Side-chain requirements for a minibinder against an HTH psq-type domain

This site asks a binder to satisfy charged and oily surfaces at once. The target, an HTH psq-type domain-containing protein from a termite gut metagenome, presents arginine and lysine side chains among exposed aliphatic and aromatic groups. A partner has to cover the nonpolar patches without stranding the charges beside them. The binder examined here is a helical miniprotein of 79 residues.

Target sequence: MIKKRYIEIELIKKKELAEEFKISVRAVYDALNYKTQSGTAKAIRAAALQRGGRVYVPEDFGKTFERAVQRD

Starting binder sequence: SEKARIYVRVNDETESLEEFVLANPVKYSPSIRRAFRRFQSILRQFYPAGDPAEVRRLGGRAFRASRRVRRKVRARLAQ

The two are predicted to dock like this:
């Protein structure tokens, strides 16, 4: 799994997304931090990016993904 | 806007690739790991890019790198 990227957007736009999706601002925050992978969370991330949200990707992004996909 | 649509499409592809890999648990060879690292390197360049031409160019590279990862994983599954 890819970890630690997040979408940054203004608080007012987070509140607008919460109203549009009829969910809490906390649920929007969790979606934008990739803590949830539901269809609703993916829709929130797409909407945030369309409204000018910016994705931040950490330096060690790939190391966590390699561990997540390794299996016995 | 065109940039925003490309950001959305690349994000959707990244999430789809994560799901694909988790659904197909294979031992990752050095070749597969290199393909993942290349994809991630492209993402690190893509997201800070603001120029529309760079966003289009890097978006295309991201999709091609994702297809390469999928191809290598599918080849491993066939073994």
């Amino acid at each position: 799994m890819i970890k630690k990227r997040y979408i940054e957007i203004e608080l007012i736009k987070k509140k607008e997304l919460a109203e549009e999706f009829k969910i809490s601002v906390r649920a929007v925050y969790d979606a934008l931090n990739y803590k949830t992978q539901s269809g609703t969370a993916k829709a929130i991330r797409a909407a945030a990016l369309q409204r000018g949200g910016r994705v931040y990707v950490p330096e060690d992004f790939g190391k966590t993904f390699e561990r997540a996909v390794q299996r016995d | 806007s065109e940039k925003a649509r490309i950001y959305v499409r690349v994000n959707d592809e990244t999430e789809s690739l994560e799901e694909f890999v988790l659904a197909n648990p294979v031992k990752y060879s050095p070749s597969i790991r290199r393909a993942f690292r290349r994809f991630q390197s492209i993402l690190r360049q893509f997201y800070p890019a603001g120029d529309p031409a760079e966003v289009r160019r890097l978006g295309g590279r991201a999709f091609r790198a994702s297809r390469r990862v999928r191809r290598k994983v599918r080849a491993r599954l066939a073994q």

Every structure and binding outcome described here is computed, and none is measured.

In the starting model, binder helix 1 runs past target Y34, A46, L49 and Q50, and its glutamates pair with target R5, K42 and R45. Binder helix 2 covers target V55, V57, F61 and F65, and the loop after it passes target R54. Each mutant is built from and compared with the reference, meaning the best design so far, which at first is the starting binder.

1. G50D replaces a glycine in the loop after helix 2 that has no consistent contact with the target. Predicted binding is improved, and the mutant becomes the reference. D50 forms a salt bridge with target R54, which also gains packing from binder Y7 and a hydrogen bond from the backbone of binder A49. Charge pairing may help, as may the removal of a flexible glycine.

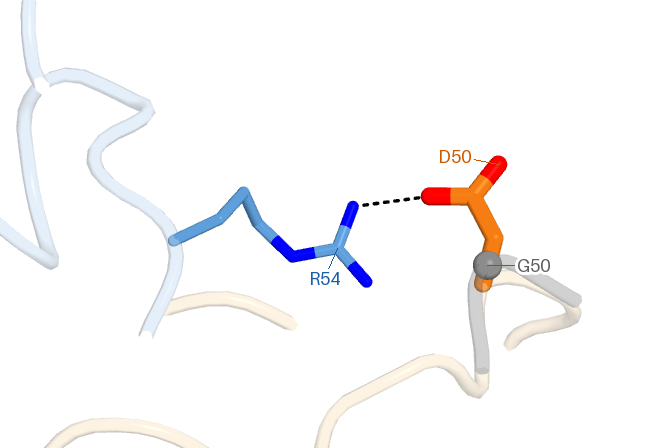
G50D beside target R54, with the old residue in gray, the new one in orange and the target in blue. Each close-up shows one of several predicted models, with close polar atoms joined by dashes; the text counts only contacts that most of the models share.

2. F36K puts lysine in place of a helix 2 phenylalanine that rests against target F65. The swap is predicted to be strongly deleterious, and the binder has no reliable placement. A flexible, charged side chain is probably a poor substitute for a ring on this aromatic surface.

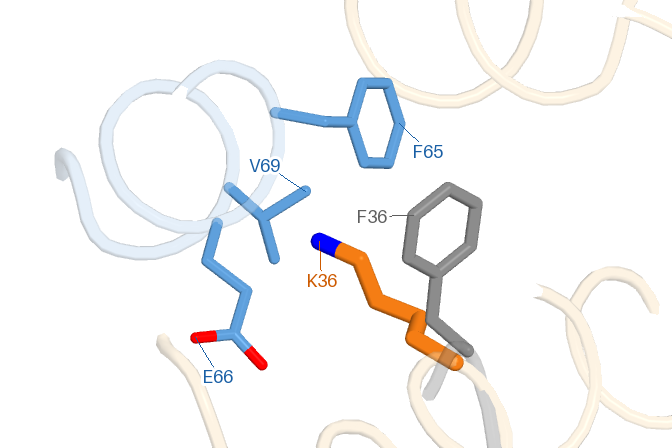
F36K laid onto the reference pose, with target F65, E66 and V69.

3. Y28R/D50H changes two loop residues, the tyrosine lying on target V69 and the aspartate paired with target R54. Predicted binding is essentially unchanged, so the reference stays. R28 lies against target Q70, while H50 only grazes target R54. Either the salt bridge is dispensable or the arginine makes up for its loss, and the paired swaps cannot tell these apart.

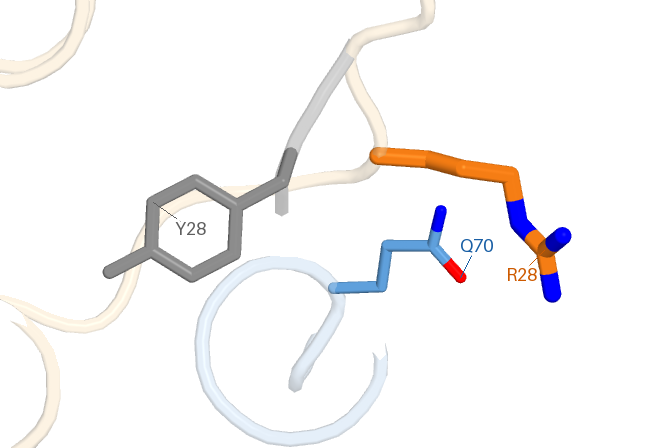
Y28R near target Q70, with the old binder laid onto the new pose.

4. N11Y enlarges a helix 1 asparagine that hydrogen-bonds to target Y34 and leans on target L49. This mutant scores far below the reference and yields no dependable model of the complex. The likely difficulty is fitting a phenol ring into a space suited to a small amide.

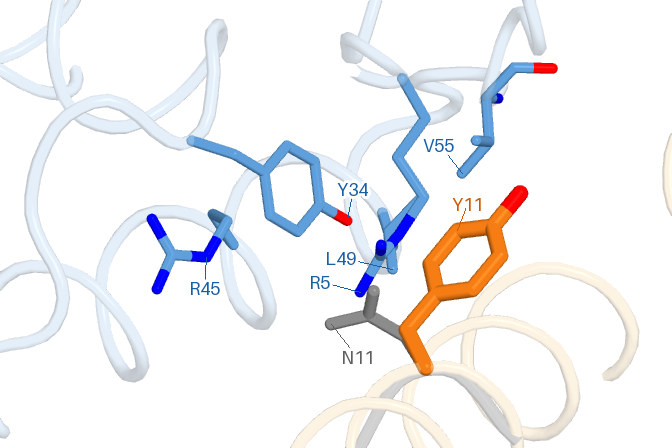
N11Y laid onto the reference pose, with target Y34, R45 and L49.

5. N11H offers histidine at the same position, where asparagine meets target Y34 and L49. Predicted binding is reduced. H11 keeps both contacts and adds packing against target R45, while binder E15 trades its packing on target Y34 for target K42. The hydrogen bond alone seems insufficient, perhaps because the larger ring disturbs its neighbours.

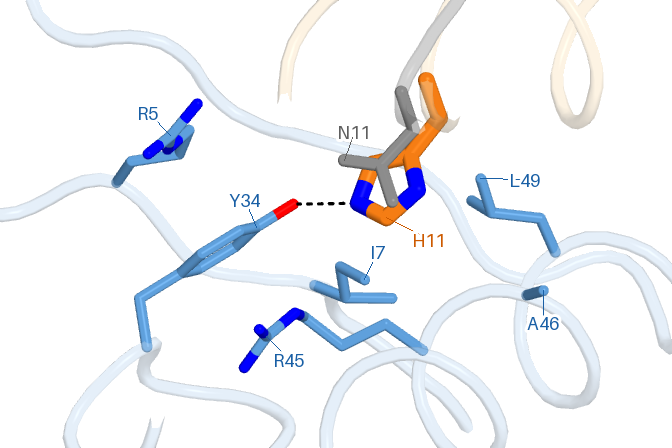
N11H among target Y34, R45, A46 and L49.

6. F36W/A49E alters the ring on target F65 and the loop alanine whose backbone bonds to target R54. The pair is predicted to destabilize the complex severely, leaving its geometry uncertain. Tryptophan may be too bulky or glutamate may upset the loop, but this mutant does not separate the two.

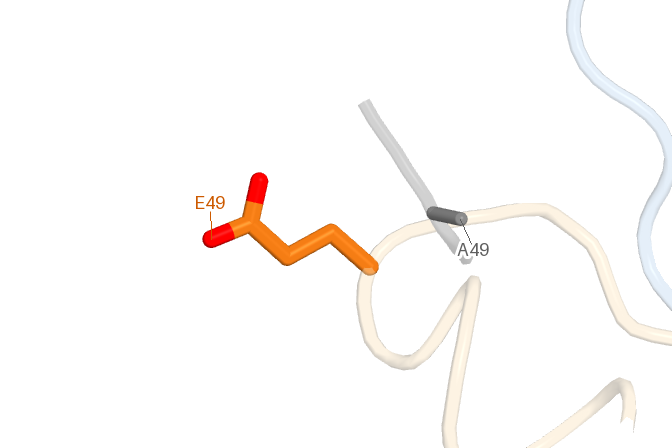
A49E laid onto the reference pose, with no target residue close enough to draw.

7. E19Y exchanges the helix 1 glutamate that pairs with target K42 for tyrosine. Predicted binding is greatly reduced, and no trustworthy pose emerges. A neutral ring cannot supply the salt bridge, which suggests that the charge matters here, although the added bulk could also contribute.

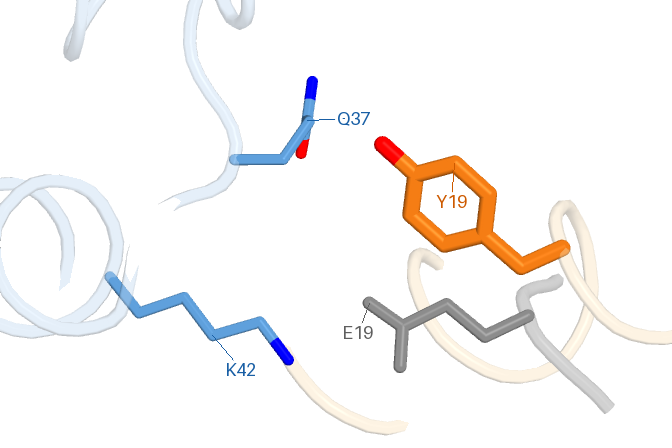
E19Y with target Q37 and K42.

8. T14Y/Y28L replaces a helix 1 threonine that skims target R5 and the loop tyrosine on target V69. The combination scores below the reference. Y14 packs against target R5 and F61, and L28 stays on target V69. However, target R54 loses its packing with binder Y7 and its backbone hydrogen bonds with binder Y47 and A49. Those losses may outweigh the new packing, though neither swap can be blamed individually.

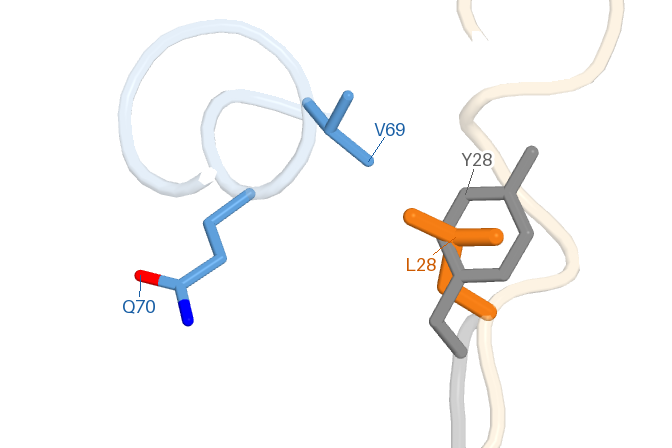
Y28L with target V69 and Q70.

9. E18D shortens a helix 1 glutamate that both pairs with target R5 and lies against target F65. The swap is predicted to be highly deleterious. D18 retains the salt bridge but loses the contact with target F65, and binder Y7 no longer packs against target R54. Since the charge is the same, glutamate's extra methylene probably matters, either for packing or for reaching the arginine without strain.

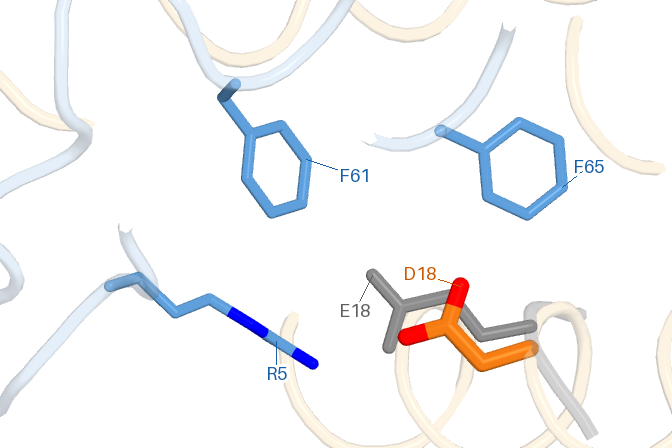
E18D with target R5, F61 and F65.

10. A4F/N11Y places two aromatic rings on helix 1, where alanine sits against target Q50 and asparagine engages target Y34 and L49. Predicted binding is sharply reduced, with no well-defined arrangement of the chains. N11Y alone has a similar effect, so the result says little about phenylalanine at position 4.

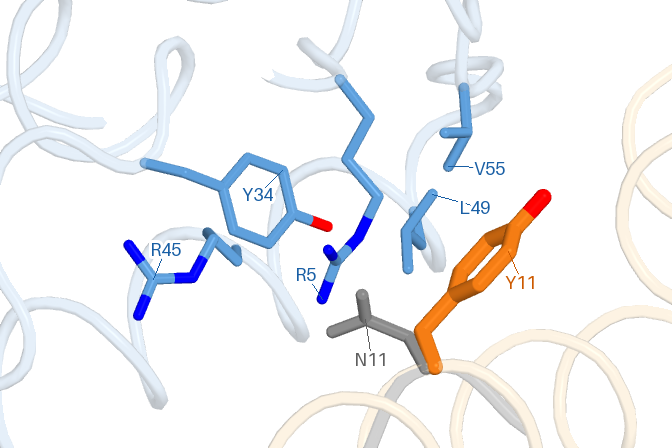
N11Y from the double mutant laid onto the reference pose, with target Y34, R45 and L49.

11. Y7H/Y28D replaces two tyrosines, one on helix 1 that hydrogen-bonds to and packs against target R54, and the loop residue on target V69. Together the swaps are predicted to stabilize the complex, and both join G50D in the new reference. H7 makes only glancing contact with target L49, as does D28 with target Q70. These contacts do not explain the gain, and neither swap can be credited alone.

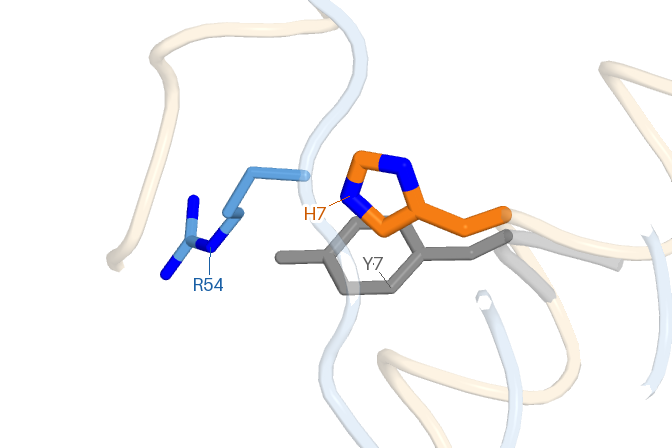
Y7H with target R54.

12. N11T/V26D changes the asparagine at target Y34 and L49, along with a loop valine that brushes target V69. The mutant scores far below the reference, and its binding mode is unresolved. Threonine is short and branched and may miss the hydrogen bond, but a cost from the new loop charge cannot be excluded.

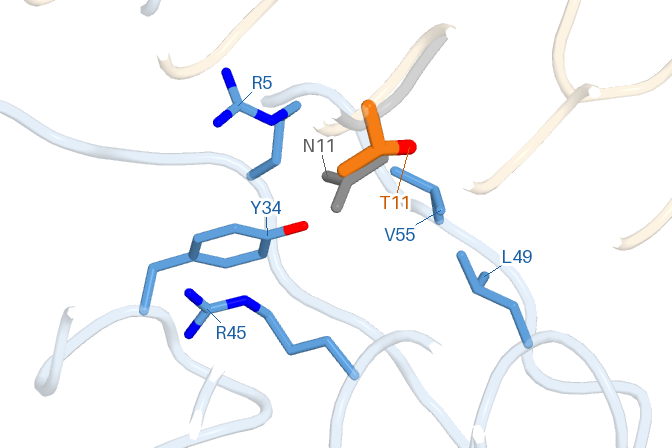
N11T with target Y34, R45 and L49.

13. F36V/L43W shrinks the helix 2 residue that covers target F65 and V69 and enlarges the one on target F61. The predicted effect is strongly deleterious, and the binder cannot be placed with confidence. Both positions remain hydrophobic, so shape probably matters: valine could leave a gap, tryptophan could crowd the interface, or both.

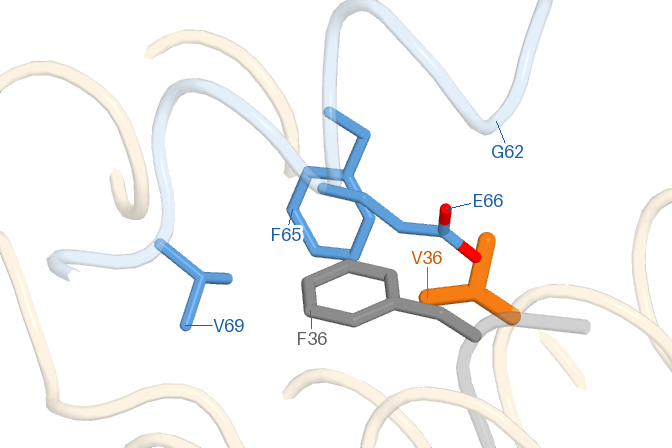
F36V with target G62, F65, E66 and V69.

14. A4I adds branched bulk to the alanine that sits against target Q50. Predicted binding is much reduced. The binder shifts, leaving I4 scarcely in contact with target Q50. Binder V8 loses its packing on target L49 and Q50, and binder N11 also comes away from target L49. The larger side chain appears to lever this end of helix 1 out of place.

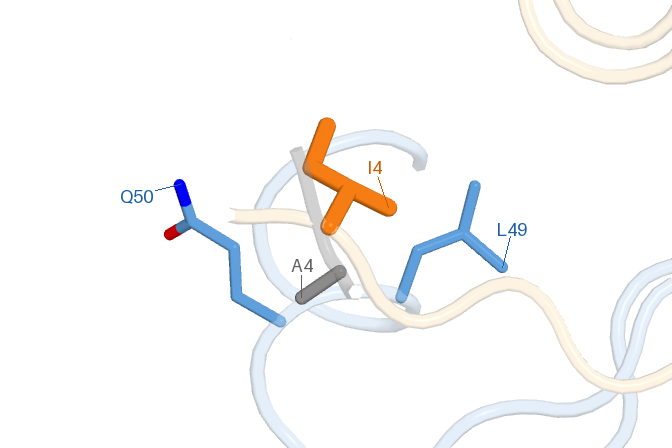
A4I with target L49 and Q50.

15. A49E, now on its own, replaces a loop alanine that lightly touches target R54 in the current reference. It is predicted to destabilize the complex greatly, and no reliable pose remains to show why. One possibility is that a second acid beside binder D50 distorts the loop. A nearby arginine does not guarantee that an added negative charge helps.

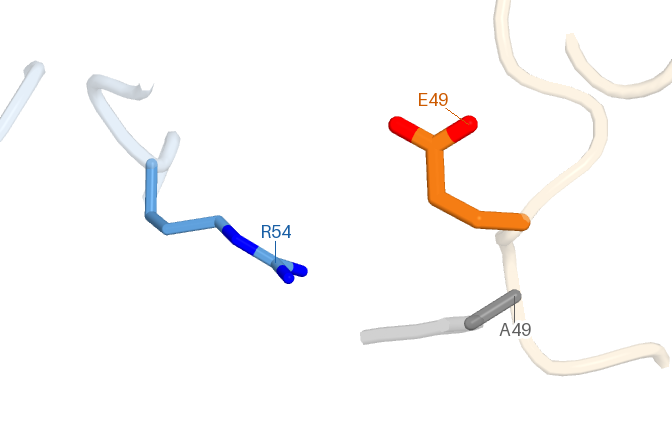
A49E laid onto the reference pose, with target R54.

16. N11D turns the amide that meets target Y34 and L49 into a carboxylate of nearly the same size. This mutant scores far below the reference and has no settled position on the target. Bulk is an unlikely cause. Aspartate lacks the amide's hydrogen-bond donor, and its charge may be costly to shield from water beside a leucine.

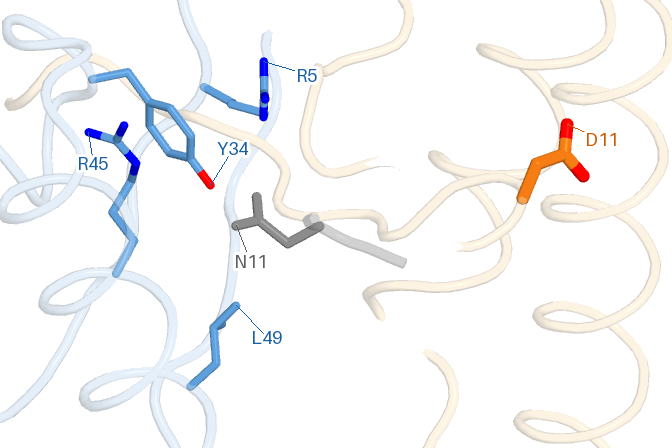
N11D laid onto the reference pose, with target R5, Y34, R45 and L49.

17. V8A trims the helix 1 valine nestled among target A46, L49 and Q50. The swap is predicted to be severely deleterious, and the modelled complex becomes uncertain. Alanine generally favors helices more than valine does, so lost nonpolar packing is a likelier cause than a weakened helix.

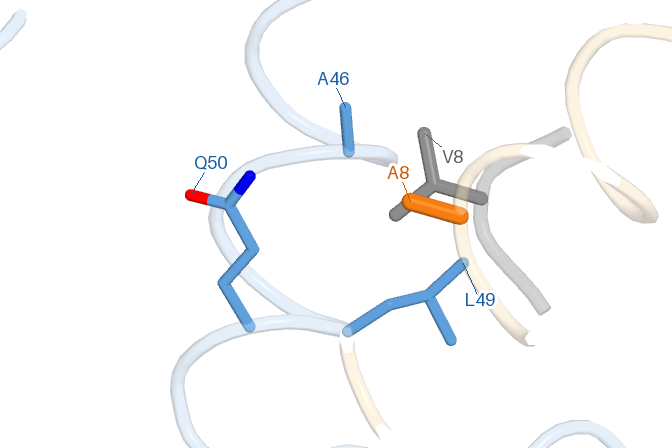
V8A with target A46, L49 and Q50.

18. A4S adds a hydroxyl to the alanine facing target Q50. Predicted binding is greatly reduced, with no credible pose to inspect. Serine is only a little larger than alanine, so its polarity or its weaker preference for a helix may be responsible.

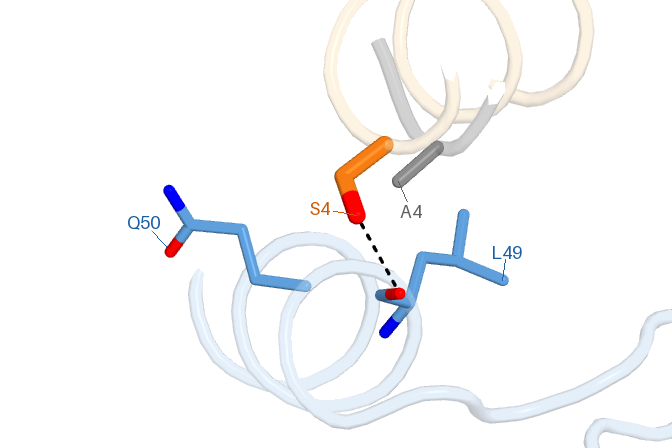
A4S with target L49 and Q50.

19. R5A removes a long, positive side chain from binder helix 1, where it makes marginal contact with target Q50. The swap is predicted to be beneficial and is carried into the reference. A5 touches target Q50 just as lightly, so direct contacts do not account for the gain. Less positive charge near a basic site, or a steadier helix, could contribute.

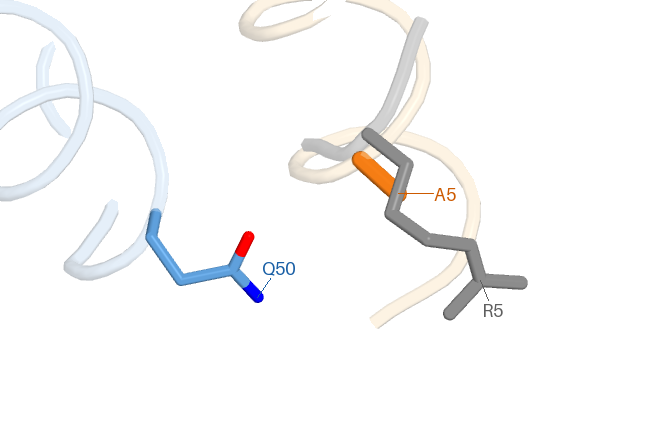
Binder swap R5A with target Q50.

The best design overall is mutant 19, which carries R5A/Y7H/Y28D/G50D. It scores far above the starting binder, and its interface is predicted with confidence.

Final binder sequence: SEKAAIHVRVNDETESLEEFVLANPVKDSPSIRRAFRRFQSILRQFYPADDPAEVRRLGGRAFRASRRVRRKVRARLAQ

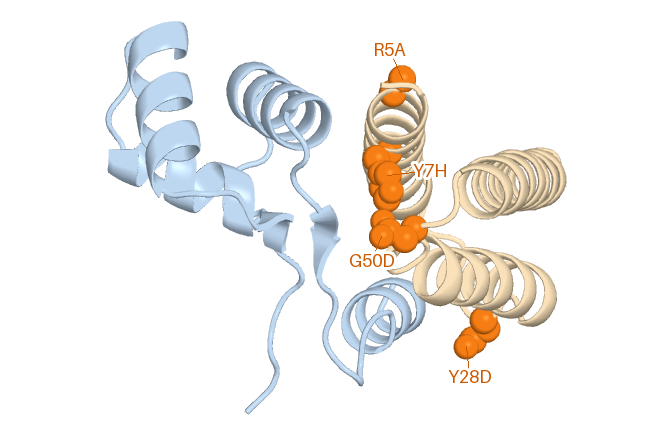
The whole final complex, with the target in pale blue, the binder in pale orange and the side chains that differ from the start as orange spheres.

The predictions favor a close fit of compact side chains along the first part of binder helix 1. Position 4 prefers alanine against target Q50, with both isoleucine and serine faring far worse. Position 8 prefers valine to alanine for covering target A46, L49 and Q50. Position 11 favors a small, neutral amide that can hydrogen-bond to target Y34 while lying on target L49. Histidine is costly there, and tyrosine and aspartate are much more so.

Further along that helix, the favored design answers the target's positive charges with glutamates: binder E15, E18 and E19 pair with target R45, R5 and K42, respectively. E19 appears to need its charge and E18 its length, although the final model does not retain the packing of E18 on target F65. The role of E15 rests on modelled contacts alone.

On helix 2, the predictions favor keeping phenylalanine at position 36 against target F65. Lysine is strongly disfavored there, while valine and tryptophan are seen only alongside other swaps. In the final model, binder Q40 and R44 lie on target F61, binder Y47 covers target V55 and V57, and binder R37 pairs with target E66. None of those four binder positions is varied here.

The room for change lies mainly at binder positions 5, 7, 28 and 50. The predictions favor alanine at 5, histidine at 7 together with aspartate at 28, and aspartate over glycine at 50. In the final model H7 packs against target R54 and the D50 salt bridge is not evident, so that pairing should not be treated as essential. Binder K3 also puts a like charge near target R54, with untested consequences. Overall, the predictions favor preserving the close packing and the glutamate row, while avoiding extra bulk at 4 and 11, charge at 11 and 36, and glutamate at 49.